Edits to a nanobody designed against ribosome-binding factor A

The starting design was a 114-residue nanobody modelled against ribosome-binding factor A from Gammaproteobacteria, or possibly one domain of it. All structures and binding effects were computed, and none was measured.

Target: MAFREFTRSDRMSAQILRIVAVVVREEFEYDKELKHVAISDVDVSKDLSIATVYFNTLFPEYHQQALEVLKENAPFIRSIVAKKIRARRVPELRFVYDSSLERGANLEALISKARDSDPGLAEEE

Starting nanobody: QVQLVESGGGLVQVGGSLRLSCVVSGSVPISYTMGWYRQAPGKRREMVADISSSGNADYAGSVKGRFTISRDNAKKTSYLQMNNVKPEDTGVYYCRLGSSSKYWGQGTQVTVSS

In silico complex, binder last:
């Protein structure tokens, strides 16, 4: 269990995050279901075989459709990652919806604060 | 860079059916929504239907239940099946990539006659 292996996966996670964020913006902006998707985090396994790519969306009702499109195009996205990083192995991409922002505590708290401090927003409700 | 070509327009009798096609070529994004719009003489161009890459379709109220949009991703083709056509369906039908792009097809004329 070398710290170097852990450090390599952390560096690769950051590289993949940046690359995939750009790819999603450039290749999927013309699709009504994916134009609001953002990559929130990437976690590369210790053996560098799998990269878990977390995403969120401004419109949670589209998250299942977005997930399916991302999964269908994972080999394409991985091919771009492989061209841009200089690693011998490129992990397989696994997309996961980041429901932590959707869960009521964070979203409800943000809405309640905006409502209390902005009379215009409260009127819209 | 992106090109869209509509086909399948023509003369159709009231109550009849017609199928339009749109082929997308060039530097096509891996994921995109295909939209169908129409313009009658003297009127603004209006949305008819669109379909996302995942197959989620939306329709204008005036065509819902009569028209069906579909796509074949392998052929980069969208289809608009027009059933039970009415005189108000007459116009030029355009294919568009996404909702805000400059990429339009040339249009195909549909004329509904009695």
């Amino acid at each position: 269990m070398a710290f170097r292996e852990f450090t390599r996966s952390d560096r690769m996670s950051a590289q993949i995050l940046r690359i995939v964020a750009v790819v999603v913006r450039e290749e999927f902006e013309y699709d009504k279901e994916l134009k609001h998707v953002a990559i929130s985090d990437v976690d590369v396994s210790k053996d560098l075989s799998i990269a878990t790519v977390y995403f969120n969306t401004l419109f949670p009702e589209y998250h299942q459709q977005a997930l399916e499109v991302l999964k269908e195009n994972a080999p394409f996205i991985r091919s771009i990652v492989a061209k841009k990083i200089r690693a011998r192995r490129v992990p397989e991409l696994r997309f996961v919806y980041d429901s932590s922002l959707e869960r009521g505590a964070n979203l409800e708290a943000l809405i309640s604060k905006a409502r209390d401090s902005d009379p215009g927003l409260a009127e819209e409700e | 860079q992106v090109q869209l070509v509509e086909s399948g327009g023509g003369l159709v009798q009231v109550g009849g059916s017609l199928r339009l096609s749109c082929v997308v070529s060039g530097s096509v994004p891996i994921s995109y929504t295909m939209g169908w719009y129409r313009q009658a003489p003297g009127k603004r161009r209006e949305m008819v239907a669109d379909i996302s890459s995942s197959g989620n379709a939306d329709y204008a109220g005036s065509v819902k239940g009569r028209f069906t949009i579909s796509r074949d991703n392998a052929k980069k083709t969208s289809y608009l099946q027009m059933n039970n056509v009415k005189p108000e369906d007459t116009g030029v039908y355009y294919c568009r990539l996404g909702s805000s792009s400059k990429y339009w097809g040339q249009g195909t004329q549909v004329t509904v006659s009695s």

Numbering is sequential along each chain. The nanobody sat across the target's Y30–E33 loop and neighbouring helices. In CDR1, I30 lay against target E27, F28 and F76, while T33 hydrogen-bonded to the loop. CDR2 met the loop's charged residues, D31, K32 and E33, and S101 in CDR3 touched target Y30. This design served as the first lead.

(1) Under the S31I/S53P variant, interaction with the target was predicted to be strongly disfavoured. Both binder serines had hydrogen-bonded to target D31, and no reliable pose emerged without them. Neither replacement has a hydroxyl, and proline also lacks a backbone NH, but their effects could not be separated.

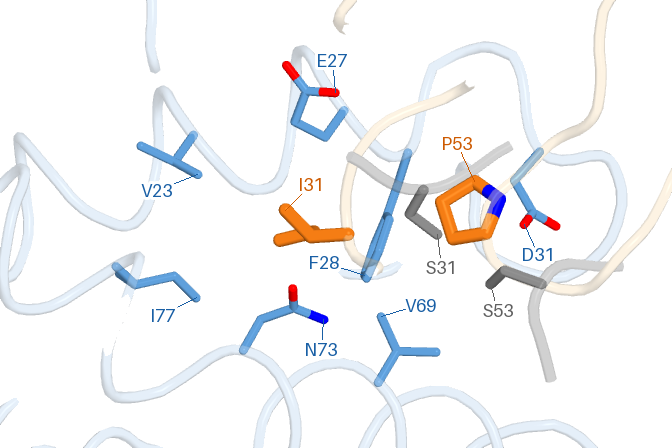
S31I/S53P near target E27, F28 and D31, with old side chains in gray, new ones in orange and target residues in blue. Here and below, any dashes link polar atoms that lie close in one sampled model; the text follows the consensus of the predictions, so the two can differ.

(2) The binder bearing S31K was modelled as engaging far less tightly than the current lead. Binder S31 had touched target F28 as well as D31. Lysine could in principle pair with that aspartate, but the complex became uncertain, perhaps because the side chain was too long for the space.

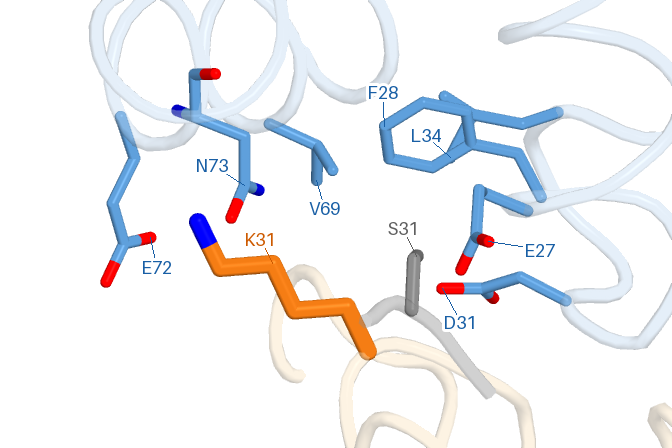
S31K laid onto the earlier pose, near target F28, D31 and L34.

(3) For S53E, the model expected binding to fall sharply, and offered no dependable pose. Binder S53 in CDR2 had bonded to target D31 through both backbone and side chain. Glutamate probably replaced a hydrogen-bond donor with a repelling charge.

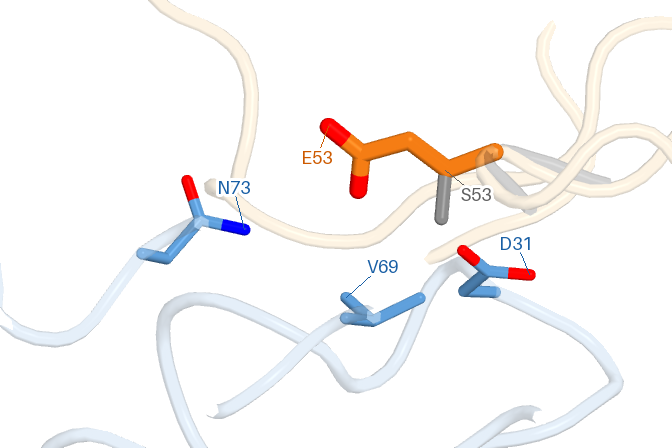
S53E laid onto the earlier pose, near target D31, V69 and N73.

(4) With D50N, the predicted interaction was heavily disfavoured. Binder D50 had formed a salt bridge with target K32. Asparagine is similar in size but neutral, so the failure to settle on a pose suggested that the charge mattered.

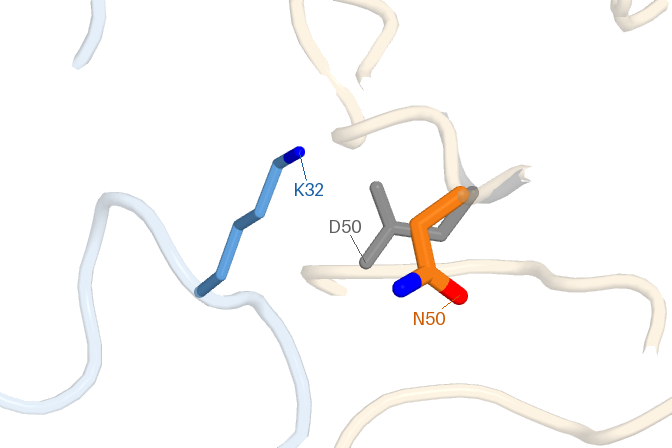
D50N laid onto the earlier pose, with target K32.

(5) The P29H binder was expected to engage much less tightly than the current lead, and its placement was unresolved. Binder P29 had rested on target Y30. Histidine is bulkier and lacks proline's backbone constraint, which may have helped shape CDR1.

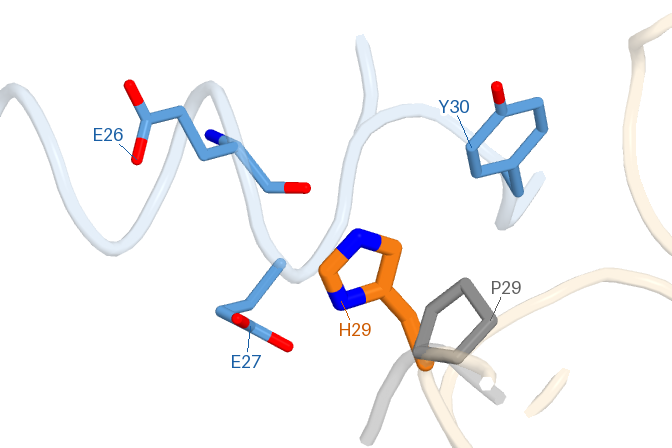
P29H laid onto the earlier pose, near target E26, E27 and Y30.

(6) For S52K, computed binding dropped steeply. Binder S52 had nestled against target K32 and E33, hydrogen-bonding to the latter. No convincing pose remained, possibly because a long, positive side chain would crowd and repel target K32.

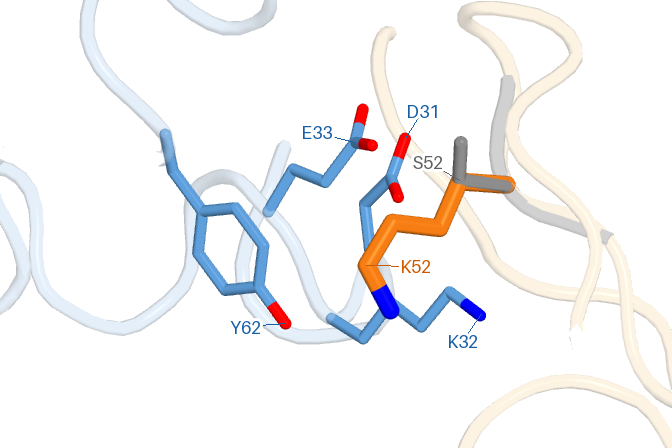
S52K laid onto the earlier pose, near target D31, K32 and E33.

(7) Under S31G/S54G, interaction was predicted to be strongly favoured, and this variant became the current lead. Binder G31 exchanged the serine's contacts with target F28 and D31 for a backbone-to-backbone hydrogen bond with E27. Binder G54 gave up a hydrogen bond to target E33 and only grazed Q65. Binder P29 gained contact with target E27, and binder I30 with V69 and N73. CDR1 apparently seated more closely against the helices, although neither edit could be credited alone.

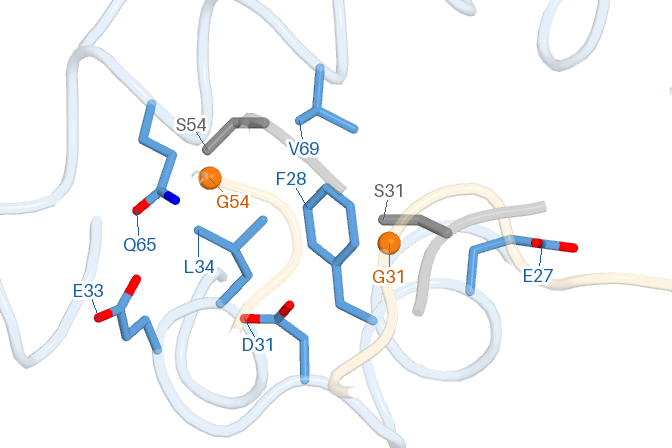
S31G/S54G near target E27, F28, D31, E33 and Q65.

(8) The binder bearing I30L was predicted to engage far less tightly than the current lead. Binder I30 had lain among target E27, F28, V69, N73 and F76, with its backbone bonded to E27. Leucine is similarly hydrophobic but branches further out, and the loss of a reliable pose implied a need for isoleucine's shape.

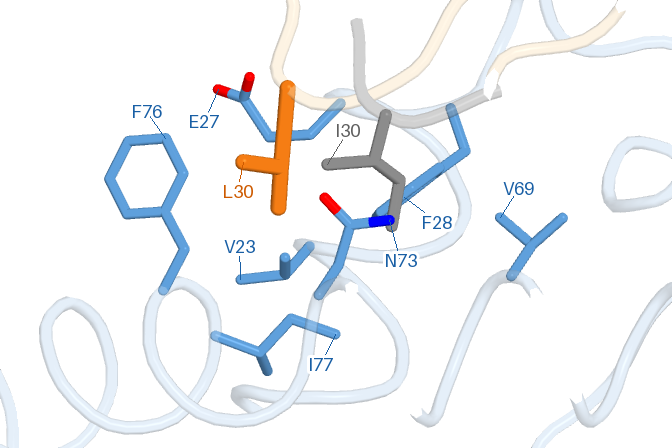
I30L among target E27, F28, V69, N73 and F76.

(9) For P29S/S52E, the model expected a large fall in binding and could not place the binder with confidence. Binder P29 had contacted target E27, and binder S52 had bonded to E33. A looser CDR1, or repulsion between the new glutamate and target E33, could have been responsible.

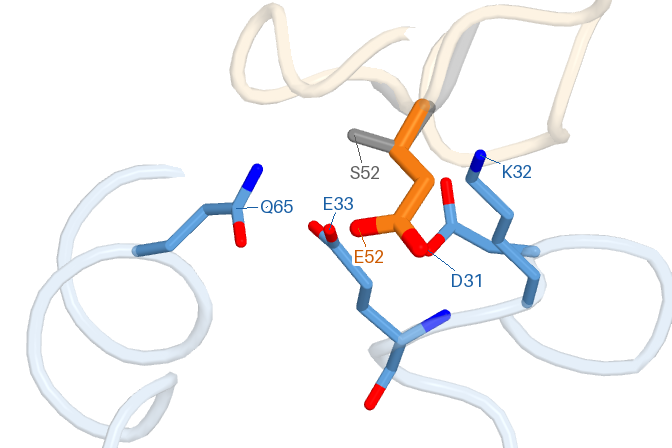
S52E laid onto the earlier pose, near target D31, K32 and E33.

(10) Under A57E, the modelled interaction was strongly disfavoured. Binder A57 in CDR2 had only brushed target K32, and glutamate found no lasting partner. Binder I30 lost its packing with target V69, as did binder N56 with E33. The contacts did not explain why so peripheral an edit cost so much.

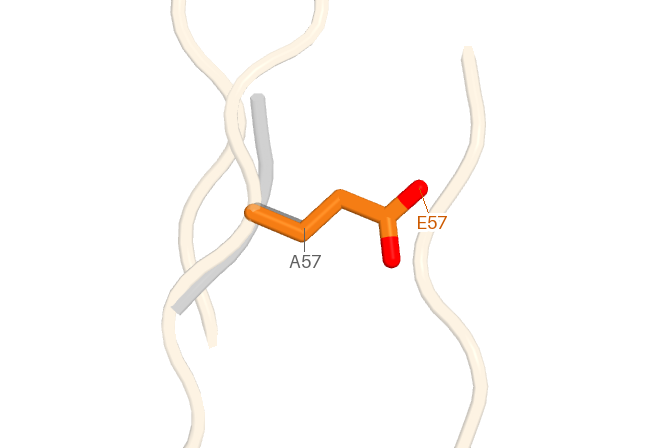
A57E, with the old binder laid onto the new pose and no target residue close enough to draw.

(11) The G31L binder was computed to engage much less tightly than the current lead, with no dependable pose. Binder G31 had bonded to the backbone of target E27. Leucine's reach may have prevented that close approach.

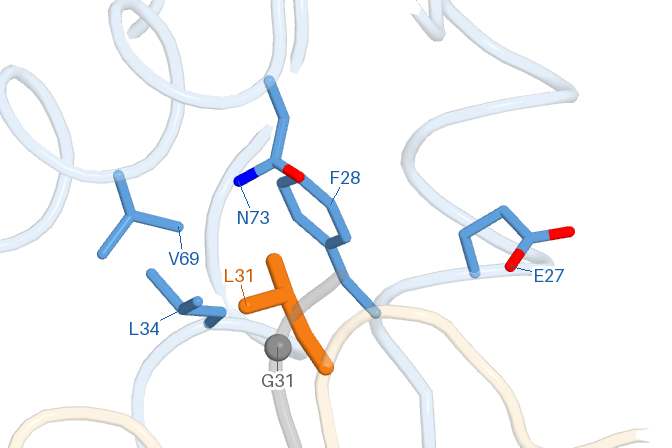
G31L near target E27, F28, L34 and V69.

(12) For I30S/G31P, predicted binding fell sharply and the pose was left uncertain. Both binder positions had made backbone hydrogen bonds to target E27. Serine removed most of the nonpolar surface that had met target F28, V69 and F76, while proline removed a backbone NH. Either change might have sufficed.

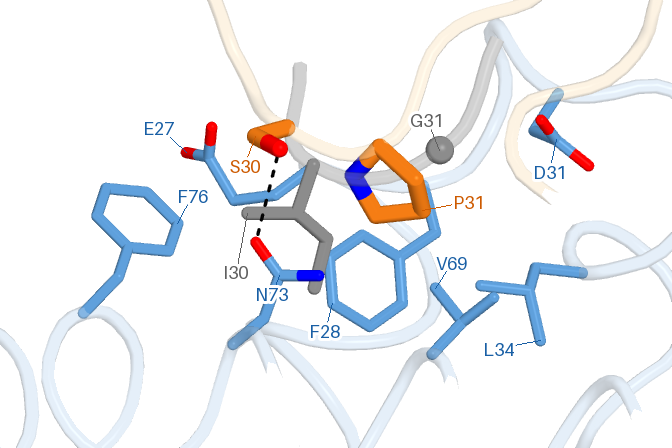
I30S/G31P near target E27, F28, V69 and F76.

(13) With Y32T/N56P, interaction was expected to be heavily disfavoured. Binder T32 still touched target Y30, as the tyrosine had. Binder P56 lost the asparagine's hydrogen bonds to target K32 and E33, instead lying against E33, Q65, E68 and V69. The binder shifted, separating its I30 from target E27 and F28. The new packing apparently did not repay these losses.

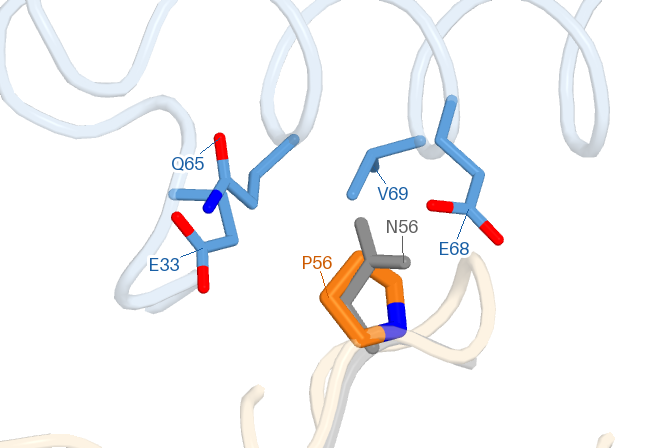
N56P near target E33, Q65, E68 and V69, with the old binder laid onto the new pose.

(14) The binder bearing Y32I/G98R was modelled as engaging far less tightly than the current lead. Binder position 32 moved from target Y30 to F28. In CDR3, G98 had skimmed target Y30, and arginine made only faint contact with Y30 and E27. The pose shifted, taking binder P29 and I30 away from target E27 and towards E72, N73 and F76. Losing the hold on E27 was a plausible cause.

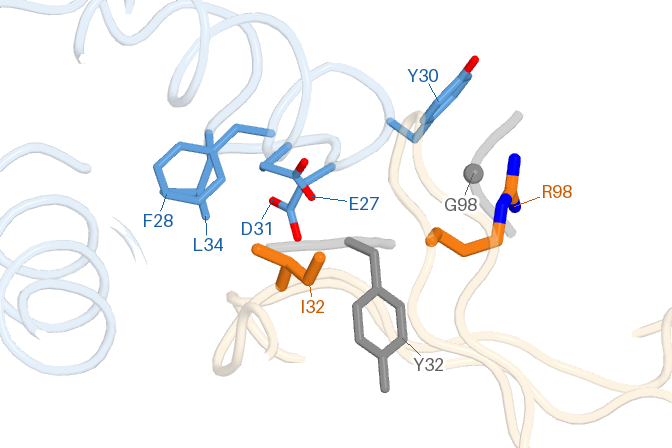
Y32I/G98R near target E27, F28 and Y30.

(15) For G31V, the model expected binding to rise, and the edit joined S54G in the current lead. Binder V31 kept the backbone bond to target E27 and added packing against F28, D31, L34 and V69. Binder T33 gained a hydrogen bond to target D31, while binder I30 relinquished F28 and V69. Valine seemed compact enough to fill a largely nonpolar space that glycine left empty and that leucine and lysine probably overfilled.

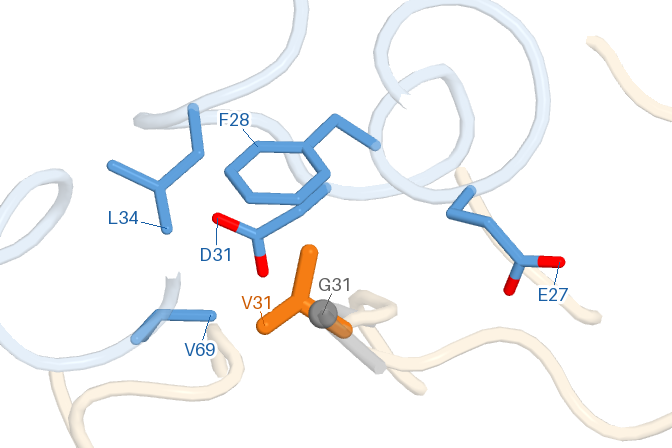
G31V among target E27, F28, D31, L34 and V69.

(16) Under S53R/N56F, the predicted interaction was strongly disfavoured. Binder S53 and N56 had hydrogen-bonded to target D31, K32 and E33, but neither replacement held a consistent contact. The binder moved, and its P29 left target E27. The bulky pair probably could not fit against the loop.

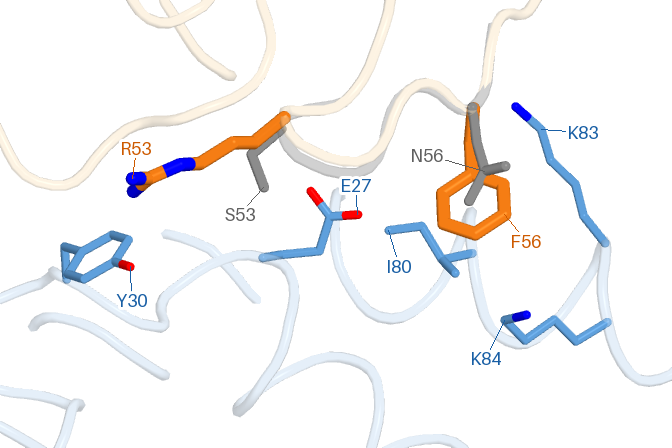
S53R/N56F with target E27, Y30, I80, K83 and K84, the old binder laid onto the new pose.

(17) The Y32N/N56L binder was expected to engage much less tightly than the current lead, and lacked a credible pose. Binder Y32 had only lightly touched target Y30 and D31, whereas binder N56 had bonded to K32 and E33. Leucine's side chain cannot hydrogen-bond to E33, though losing the tyrosine may also have unsettled CDR1.

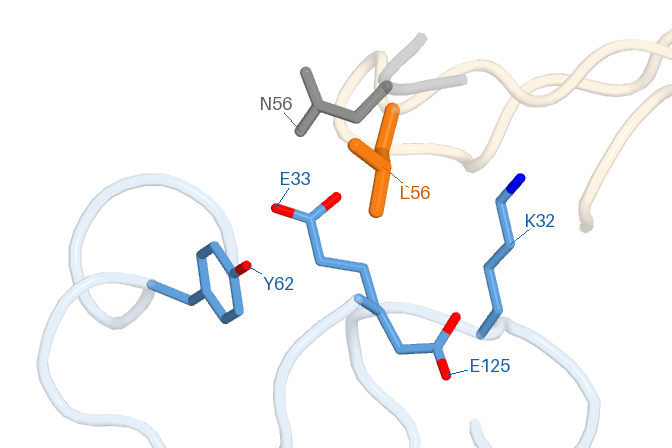
N56L near target K32, E33 and Y62.

(18) For P29S/S101D, computed binding fell steeply and no pose was well supported. Binder P29 and S101 had both lain against target Y30, with P29 also meeting E27. Removing the proline ring or placing a charge beside the tyrosine may have disturbed this packing.

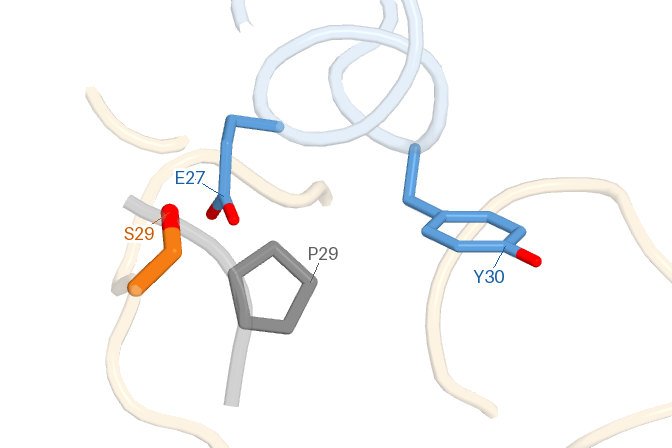
P29S laid onto the earlier pose, with target E27 and Y30.

(19) Under D58G, interaction was predicted to be essentially unaffected, and the edit was not carried forward. Binder D58 had formed a salt bridge with target K32, which glycine scarcely reached. That bridge appeared dispensable, perhaps because binder D50 remained available to the same lysine.

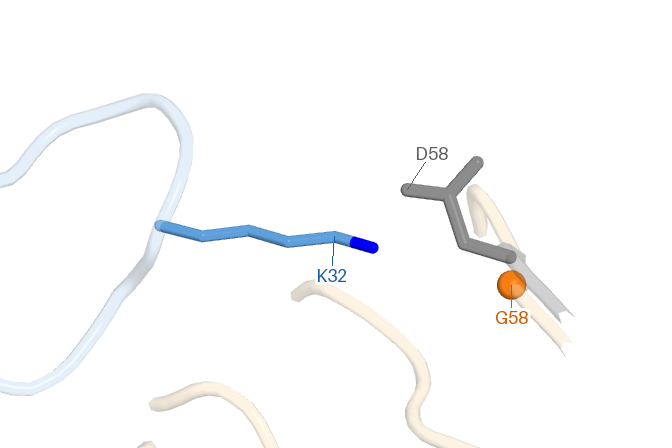
D58G with target K32.

The best design overall was that of variant 15, carrying S31V/S54G relative to the start. It was predicted to bind far better than the starting design, with a confidently modelled interface.

Final nanobody: QVQLVESGGGLVQVGGSLRLSCVVSGSVPIVYTMGWYRQAPGKRREMVADISSGGNADYAGSVKGRFTISRDNAKKTSYLQMNNVKPEDTGVYYCRLGSSSKYWGQGTQVTVSS

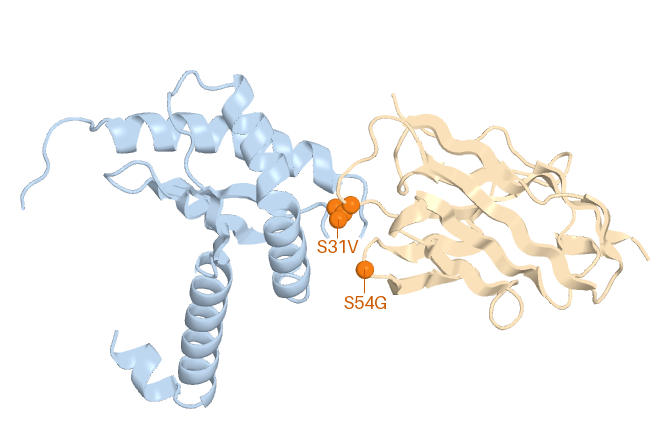
The final complex, with the target in pale blue, the binder in pale orange and side chains differing from the start as orange spheres.

The predictions favoured a binder that held both the helical patch and the charged loop. In CDR1, this meant proline at 29, isoleucine at 30 against target N73 and F76, and a compact valine at 31 against target F28, L34 and V69, with backbone bonds from 30 and 31 to target E27. Along the loop, they favoured small polar side chains in binder T33, S52, S53 and N56, and a negative charge at binder 50 facing target K32. Binder L97, S101 and Y103 completed the packing around target Y30. Binder 54 accepted glycine, and the charge at 58 was optional. Edits to avoid included leucine at binder 30 or 31, long charged side chains at 31, 52, 53 or 57, and loss of the proline at 29 or the charge at 50. Variants altering binder 32, 56, 98 or 101 also fared poorly, but these positions were changed only in pairs.